# Substitutions in a minibinder against a DUF1292 domain-containing protein

The target is a DUF1292 domain-containing protein.

Target sequence: MLVGKELEMYQVQGKKVQIYLNDGSELVGMCTEFSSAYDNDPEEASITLHRPLKDGKELPWETEVMEHEIKEIKITD

Starting binder: MIEFEEARERVVAPFRASTEPLKLVVDFDGTRYVATSEEAARDFLIEVAKHVAADPEFRRVRIVLRRARRPRLEVIILKQ

Structure prediction before any mutation:
Amino acid sequence: MLVGKELEMYQVQGKKVQIYLNDGSELVGMCTEFSSAYDNDPEEASITLHRPLKDGKELPWETEVMEHEIKEIKITD
Amino acid sequence: MIEFEEARERVVAPFRASTEPLKLVVDFDGTRYVATSEEAARDFLIEVAKHVAADPEFRRVRIVLRRARRPRLEVIILKQ
């Protein structure tokens, strides 16, 4: 059963998001994939963003964010 | 560099052997990038190798093959 941050990460698939990371950086982009903690090693959820902006700079590849790295997620439609 | 280039081929080899989706994750200077096909992984790692060869501050490559229900391989490249 998904709860808390993992549930929030699951729910943003297919949506544009702004993610505040614990290291103080920011990602903005379309979330295209969710991987549950069950599918990962270490066991924590992750999401993938399609070529997001990192602190305003466009990243040229798919970018993964692990659950422990996320401070806050906002849907930005 | 010779060790990274040899490791690069070992990183993409599982894509040829895998019958299931495989994910390569490269932590390049603090940002995690993802490739999900052998072609994308190979092209991506060629570009990473050029940056590593051109910048002597890149000192460390660690390769982690993560196995779960969704096999993944991680490469970590850090500046000193």

All structures and effects on binding here are computed predictions, presumably sensible estimates, and none has been measured.

## 1. R72E

Binder Arg72, on strand 4, has no steady contact with the target. Reversing its charge leaves predicted binding about the same. Glu72 also finds no partner, which may explain the indifference, while binder Arg69 trades a hydrogen bond to target Tyr38 for contact with target Glu43. The starting design remains the parent, the best design so far.

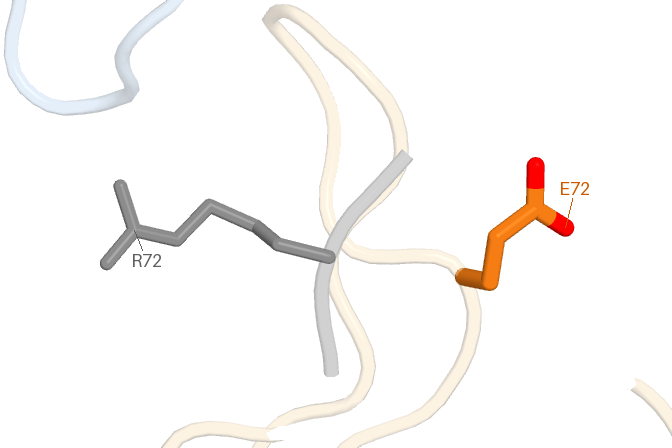
R72E, with the old binder overlaid on the new pose, the old side chain gray and the new one orange; target residues, blue in close-ups, are too distant to appear. In every panel, a dashed line is a polar contact in that particular model; only those that persist from model to model count as bonds in the text.

## 2. R32F

On binder strand 2, Arg32 forms a backbone hydrogen bond with target Glu64 and lies against target Glu64 and Met66. With phenylalanine here, the modelled interface deteriorates. The binder cannot be placed reliably, so it is only a guess that a rigid ring fits poorly where the strands pair.

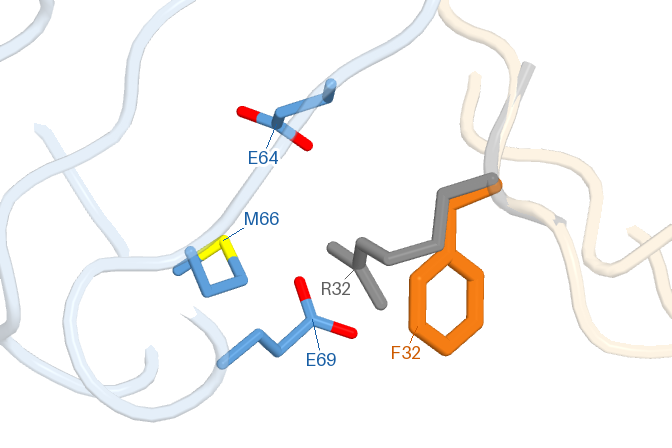
R32F beside target Glu64, Met66 and Glu69.

## 3. R70N

Asparagine replaces Arg70, a binder strand 4 residue with no lasting target contact. The predicted effect is neutral, and the parent stays. Asn70 is equally unengaged, and binder Ala68 loses its contact with target Asp39 at no apparent cost.

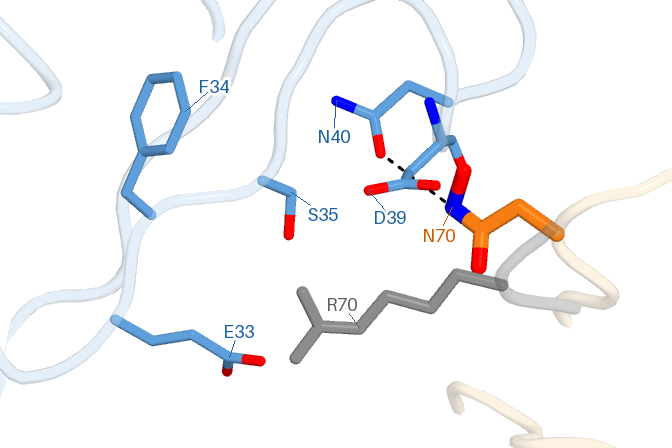
R70N with target Glu33, Phe34, Ser35, Asp39 and Asn40.

## 4. R72K

This substitution keeps the positive charge of the binder's unengaged Arg72 on a shorter side chain. Predicted binding hardly moves, so it is not kept. Lys72 reaches target Asp41 while binder Ala68 leaves target Asp39, and these peripheral changes may be minor or may cancel.

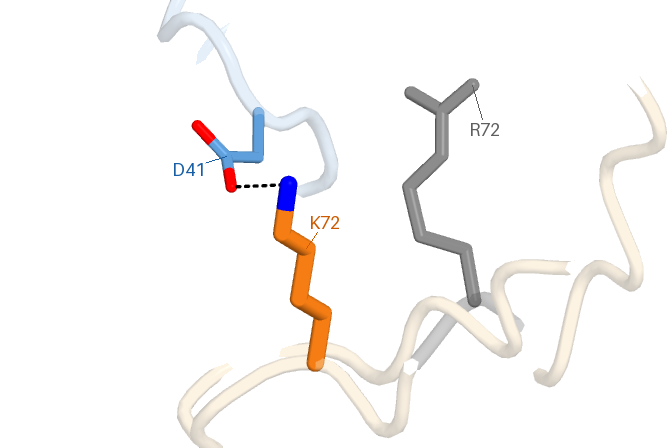
R72K near target Asp41, with the old binder overlaid on the new pose.

## 5. R70W

Binder Arg70, which has no steady partner, becomes a bulky tryptophan. The design is predicted to match the parent and is set aside. The ring finds no stable contact, suggesting that bulk has little to offer here. Binder Arg32 loses its packing against target Glu64, and binder Arg69 its hydrogen bond to target Tyr38.

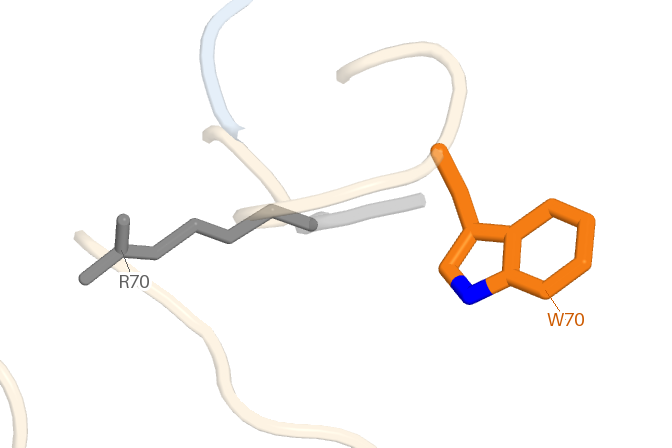
R70W, with the old binder overlaid on the new pose and no target residue in range.

## 6. F28Y

Phe28, on binder strand 1, makes no persistent contact with the target. Adding a hydroxyl is predicted to boost binding, and this design becomes the parent.

Tyr28 has no steady target contact either, but binder Val48 now meets target Trp61, and binder Arg66 hydrogen-bonds to target Asn40. The same Arg32 and Arg69 contacts disappear as in design 5. The benefit is probably indirect, perhaps a shift in how the binder's helix and sheet settle against the target.

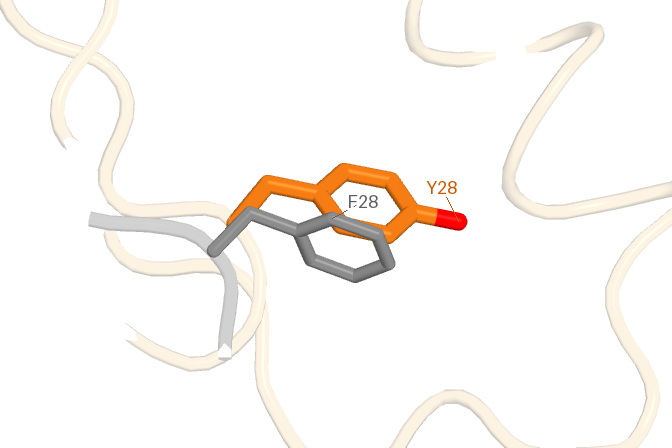
F28Y, with no target residue near enough to draw.

## 7. V34R+V48M+H51V

Binder Val34, on strand 2, pairs its backbone with target Glu62 and rests against target Glu62 and Glu64. Val48 and His51, on binder helix 2, both touch target Trp61. Replacing all three gives a large predicted loss, and no dependable binding geometry emerges. Arginine might seem suited to the nearby glutamates, but the strand pairing and the tryptophan's surroundings are altered together, so no single substitution can be blamed.

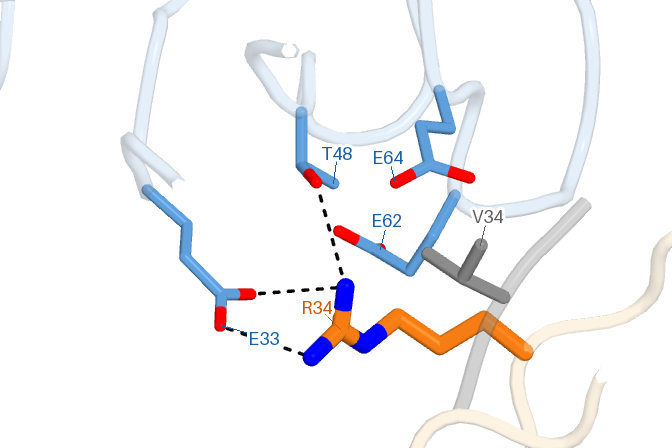
V34R among target Glu33, Thr48, Glu62 and Glu64.

## 8. Y33L+F44M+E47L

Tyr33, on binder strand 2, covers target Leu59, Pro60 and Trp61, while Phe44 and Glu47 on binder helix 2 also meet Trp61. The predicted effect of the three substitutions is negative.

Leu33 retains only Trp61 and Met44 has no steady contact, although Leu47 reaches target Pro60 and Trp61. Losing the broad aromatic faces may loosen the fit around this target loop, but the individual effects are not separated.

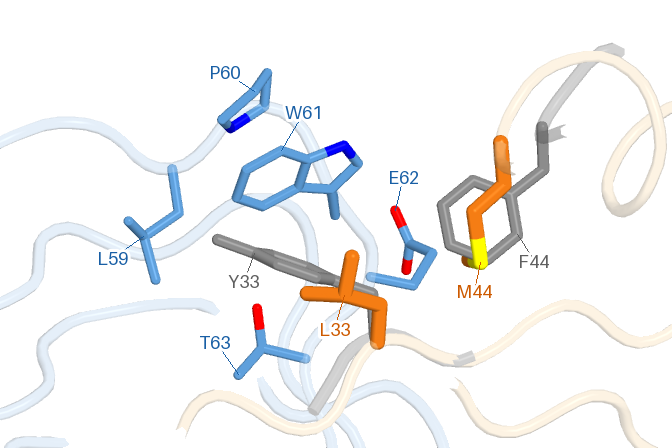
Y33L and F44M with target Leu59, Pro60, Trp61, Glu62 and Thr63.

## 9. R32Y

In the current parent, binder Arg32 holds target Glu64 through both a backbone hydrogen bond and a salt bridge. Tyrosine is predicted to diminish binding sharply. The resulting placement is too uncertain to read contacts from, but together with R32F it suggests that aromatic rings suit this position badly.

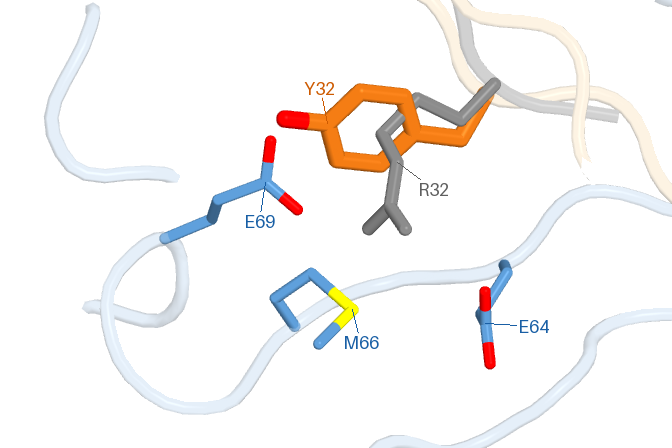
R32Y beside target Glu64, Met66 and Glu69.

## 10. E47M

Glu47, on binder helix 2, leans against target Trp61. Methionine brings a predicted loss. It still touches Trp61, and binder Arg32 regains its packing against target Glu64, so the contacts do not explain the result. Possibly a polar group serves better at the edge of the indole ring.

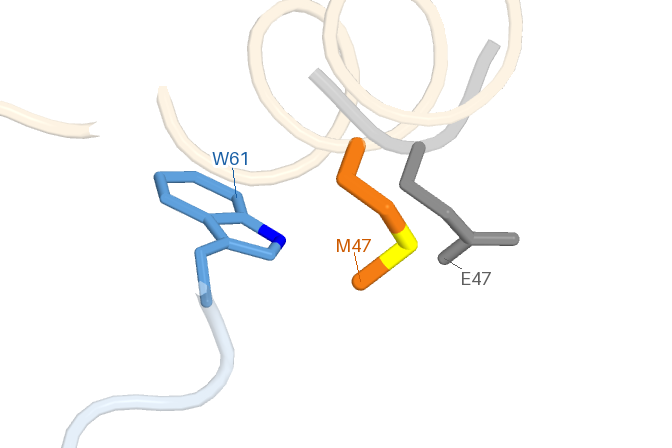
E47M next to target Trp61.

## 11. K50R

Binder Lys50 is also on helix 2 but has no regular contact with the target. With arginine, the modelled interface is essentially unchanged, and the parent is retained. Arg50 keeps the charge and gains no partner, so the target probably sees little difference.

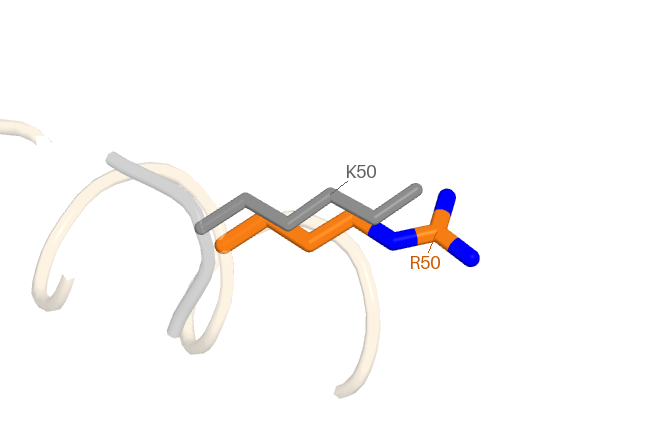
K50R, with no target residue close enough to show.

## 12. E47V

Binder Glu47, in contact with target Trp61, now becomes valine. The modelled interface deteriorates, and the binder's position is uncertain. Valine is short, β-branched and a poor helix former. Since methionine also loses, the missing carboxylate may be the common cause.

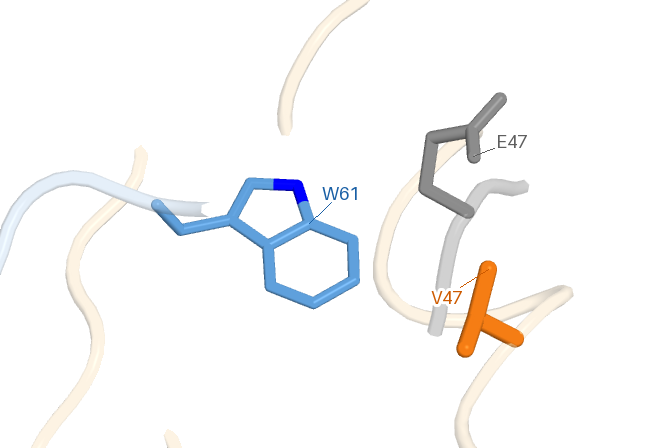
E47V next to target Trp61.

## 13. K23N

From binder strand 1, Lys23 hydrogen-bonds to target Ser35 and forms a salt bridge with target Glu64. The predicted effect of asparagine is strongly negative. No trustworthy arrangement of the complex results, but a short, neutral amide presumably cannot replace lysine's reach and charge on this acidic surface.

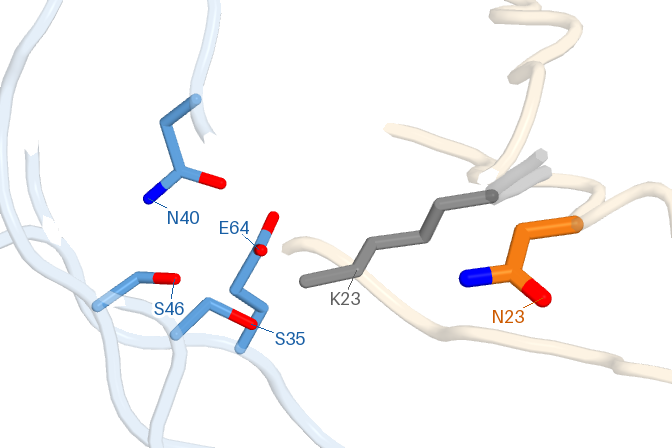
K23N with target Ser35, Asn40, Ser46 and Glu64.

## 14. P14L+T31N+F58P

Binder Pro14 in helix 1 and Phe58 in a loop have no steady target contacts, while Thr31 on binder strand 2 only grazes target Lys54, Leu59 and Thr63. The modelled interface improves greatly, and all three substitutions pass into the new parent.

Asn31 hydrogen-bonds to target Lys54 and sits against target Leu59. Target Trp61 gains contact with binder Tyr28 and a hydrogen bond to binder Glu47, although binder Arg66 loses a salt bridge to target Glu64. Asn31 is the only new residue touching the target, but it cannot take sole credit. Removing a helical proline and stiffening a loop could each help by steadying the fold.

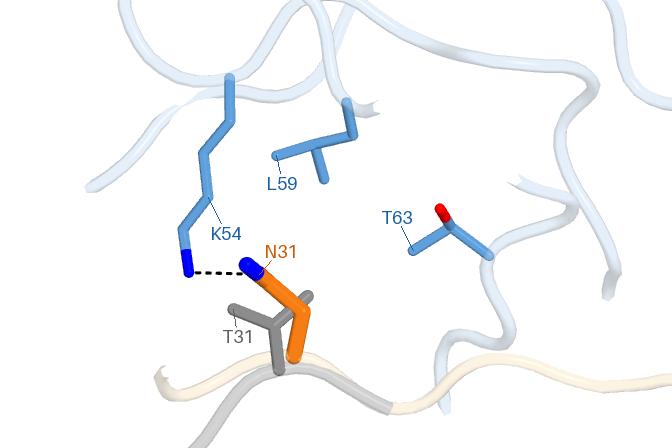
T31N with target Lys54, Leu59 and Thr63.

## 15. V48L

Val48, on binder helix 2, touches target Trp61. Leucine produces a large predicted gain and is carried forward. Its partner is still Trp61, so the contacts alone do not show why. Leucine's extra carbon may fill the space beside the indole more snugly, and it generally suits a helix better than valine.

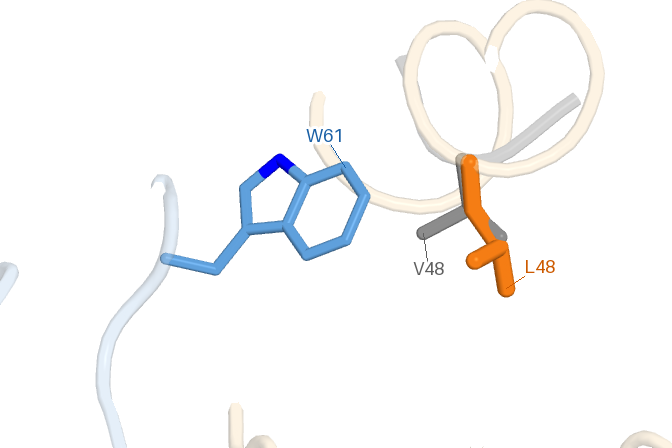
V48L against target Trp61.

## 16. E47D+K50R+A68K

On binder helix 2, Glu47 contacts target Trp61 and Lys50 has no partner. Ala68, in a binder loop, just brushes target Tyr38 and Asp39. Together, the substitutions are predicted to diminish binding.

Asp47 touches and hydrogen-bonds to Trp61, Arg50 stays free, and Lys68 meets Asp39. Binder Arg72 gains a salt bridge to target Asp41, but binder Arg66 loses its hydrogen bond to target Asn40, and binder Arg69 leaves target Asn40 and Glu43. These losses may outweigh the additions.

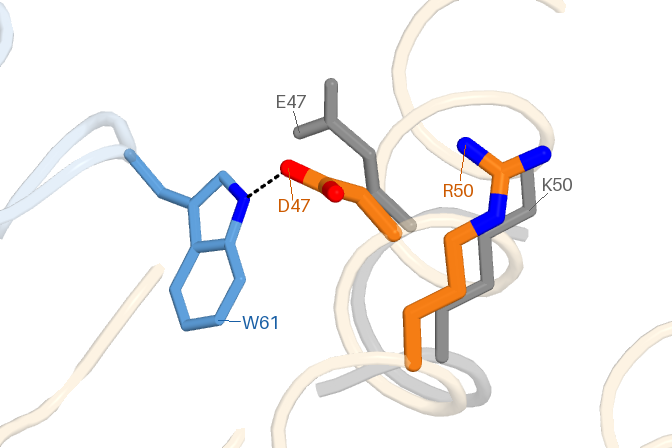
E47D and K50R with target Trp61.

## 17. R32L

Binder Arg32 pairs its backbone with target Glu64 and lies along target Glu64 and Met66. Leucine makes no appreciable difference to predicted binding, so the parent keeps arginine. Leu32 preserves all these contacts. In this parent at least, the charge seems dispensable, and an aliphatic chain appears to do the job.

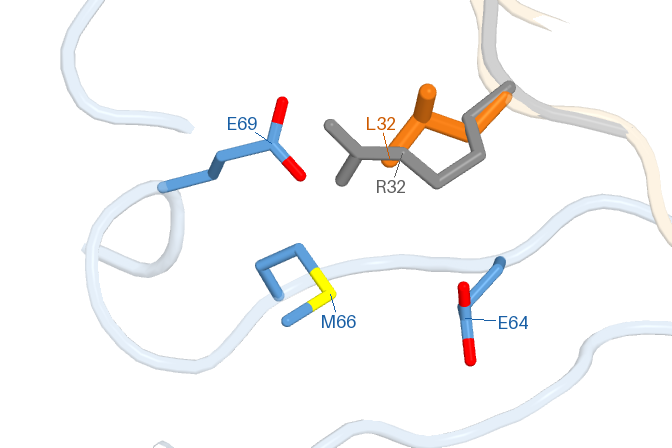
R32L beside target Glu64, Met66 and Glu69.

## 18. A68K

Binder Ala68, in glancing contact with target Tyr38 and Asp39, now changes alone. The result is a predicted loss.

Lys68 only skims Asp39. Polar contacts appear elsewhere, but binder Tyr28 leaves target Trp61, binder Arg66 loses a hydrogen bond to the backbone of target Asp39, and binder Arg69 leaves target Asn40. The longer side chain may nudge the binder out of position. It could also account for design 16, leaving the effect of E47D unresolved.

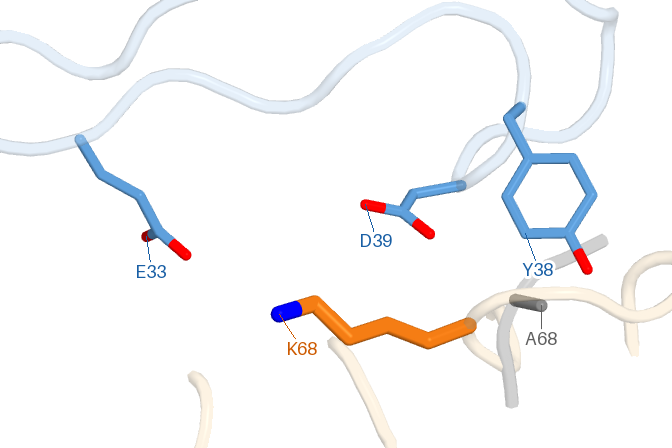
A68K with target Glu33, Tyr38 and Asp39.

## 19. N31E+R32H+Y33I

Along binder strand 2, Asn31 engages target Lys54 and Leu59, Arg32 meets target Glu64 and Met66, and Tyr33 touches target Trp61 and Thr63. With all three replaced, the modelled interface deteriorates severely.

Glu31 forms a salt bridge with Lys54, but His32 loses Met66 and Ile33 loses Thr63. Binder Glu47 and Leu48 also come away from target Trp61. A looser fit around that tryptophan is a plausible cause, though it cannot be assigned to one substitution.

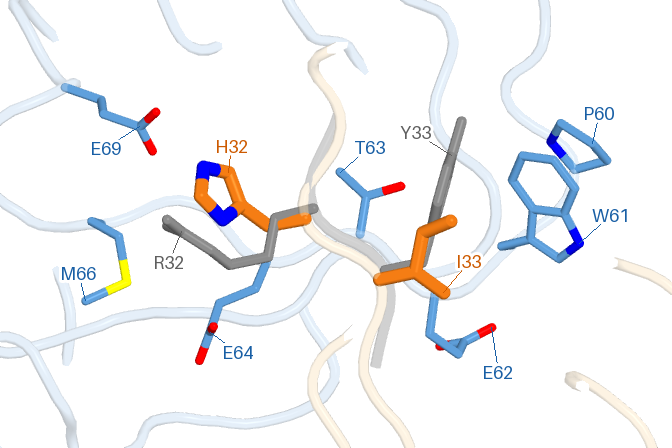
R32H and Y33I with target Pro60, Trp61, Glu62, Thr63, Glu64, Met66 and Glu69.

## The best design and what the predictions favor

Design 15 ranks best, carrying P14L+F28Y+T31N+V48L+F58P. Its interface is modelled with confidence, and it is predicted to bind far better than the starting design.

Final binder: MIEFEEARERVVALFRASTEPLKLVVDYDGNRYVATSEEAARDFLIELAKHVAADPEPRRVRIVLRRARRPRLEVIILKQ

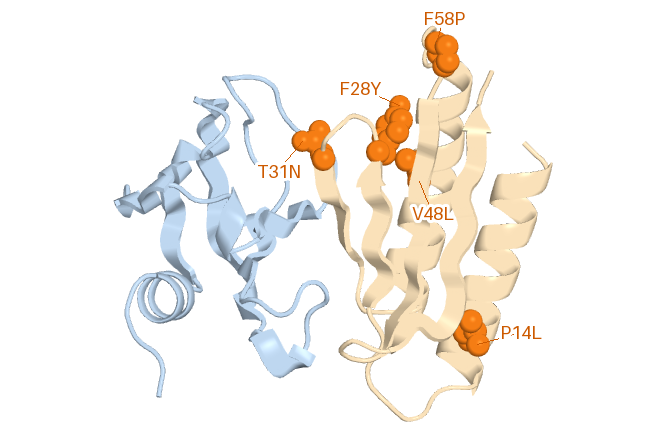
The whole final complex, with the target pale blue, the binder pale orange and side chains that differ from the start as orange spheres.

The predictions favor a binder that surrounds target Trp61, here with Tyr28, Tyr33, Phe44, Glu47, Leu48 and His51. Tyrosine is preferred to phenylalanine at 28, leucine to valine at 48, and glutamate to methionine or valine at 47. The rings at 33, 44 and 51 look worth keeping, although they are replaced only in combinations.

They also favor backbone pairing of binder positions 32 and 34 with target Glu64 and Glu62. Position 32 accepts arginine or leucine, and valine serves at 34. Binder Lys23 supplies a long, positive side chain for target Glu64, while binder Asn31 offers a hydrogen bond to target Lys54. Binder Arg66 and Arg69 engage target Asp39, Asn40, Asp41 and Glu43, with a small alanine preferred at binder position 68.

The substitutions to avoid in the binder are aromatics at 32, asparagine at 23, hydrophobic residues at 47 and lysine at 68, despite the acidic residues nearby. Those tried singly at binder positions 50, 70 and 72 make little predicted difference.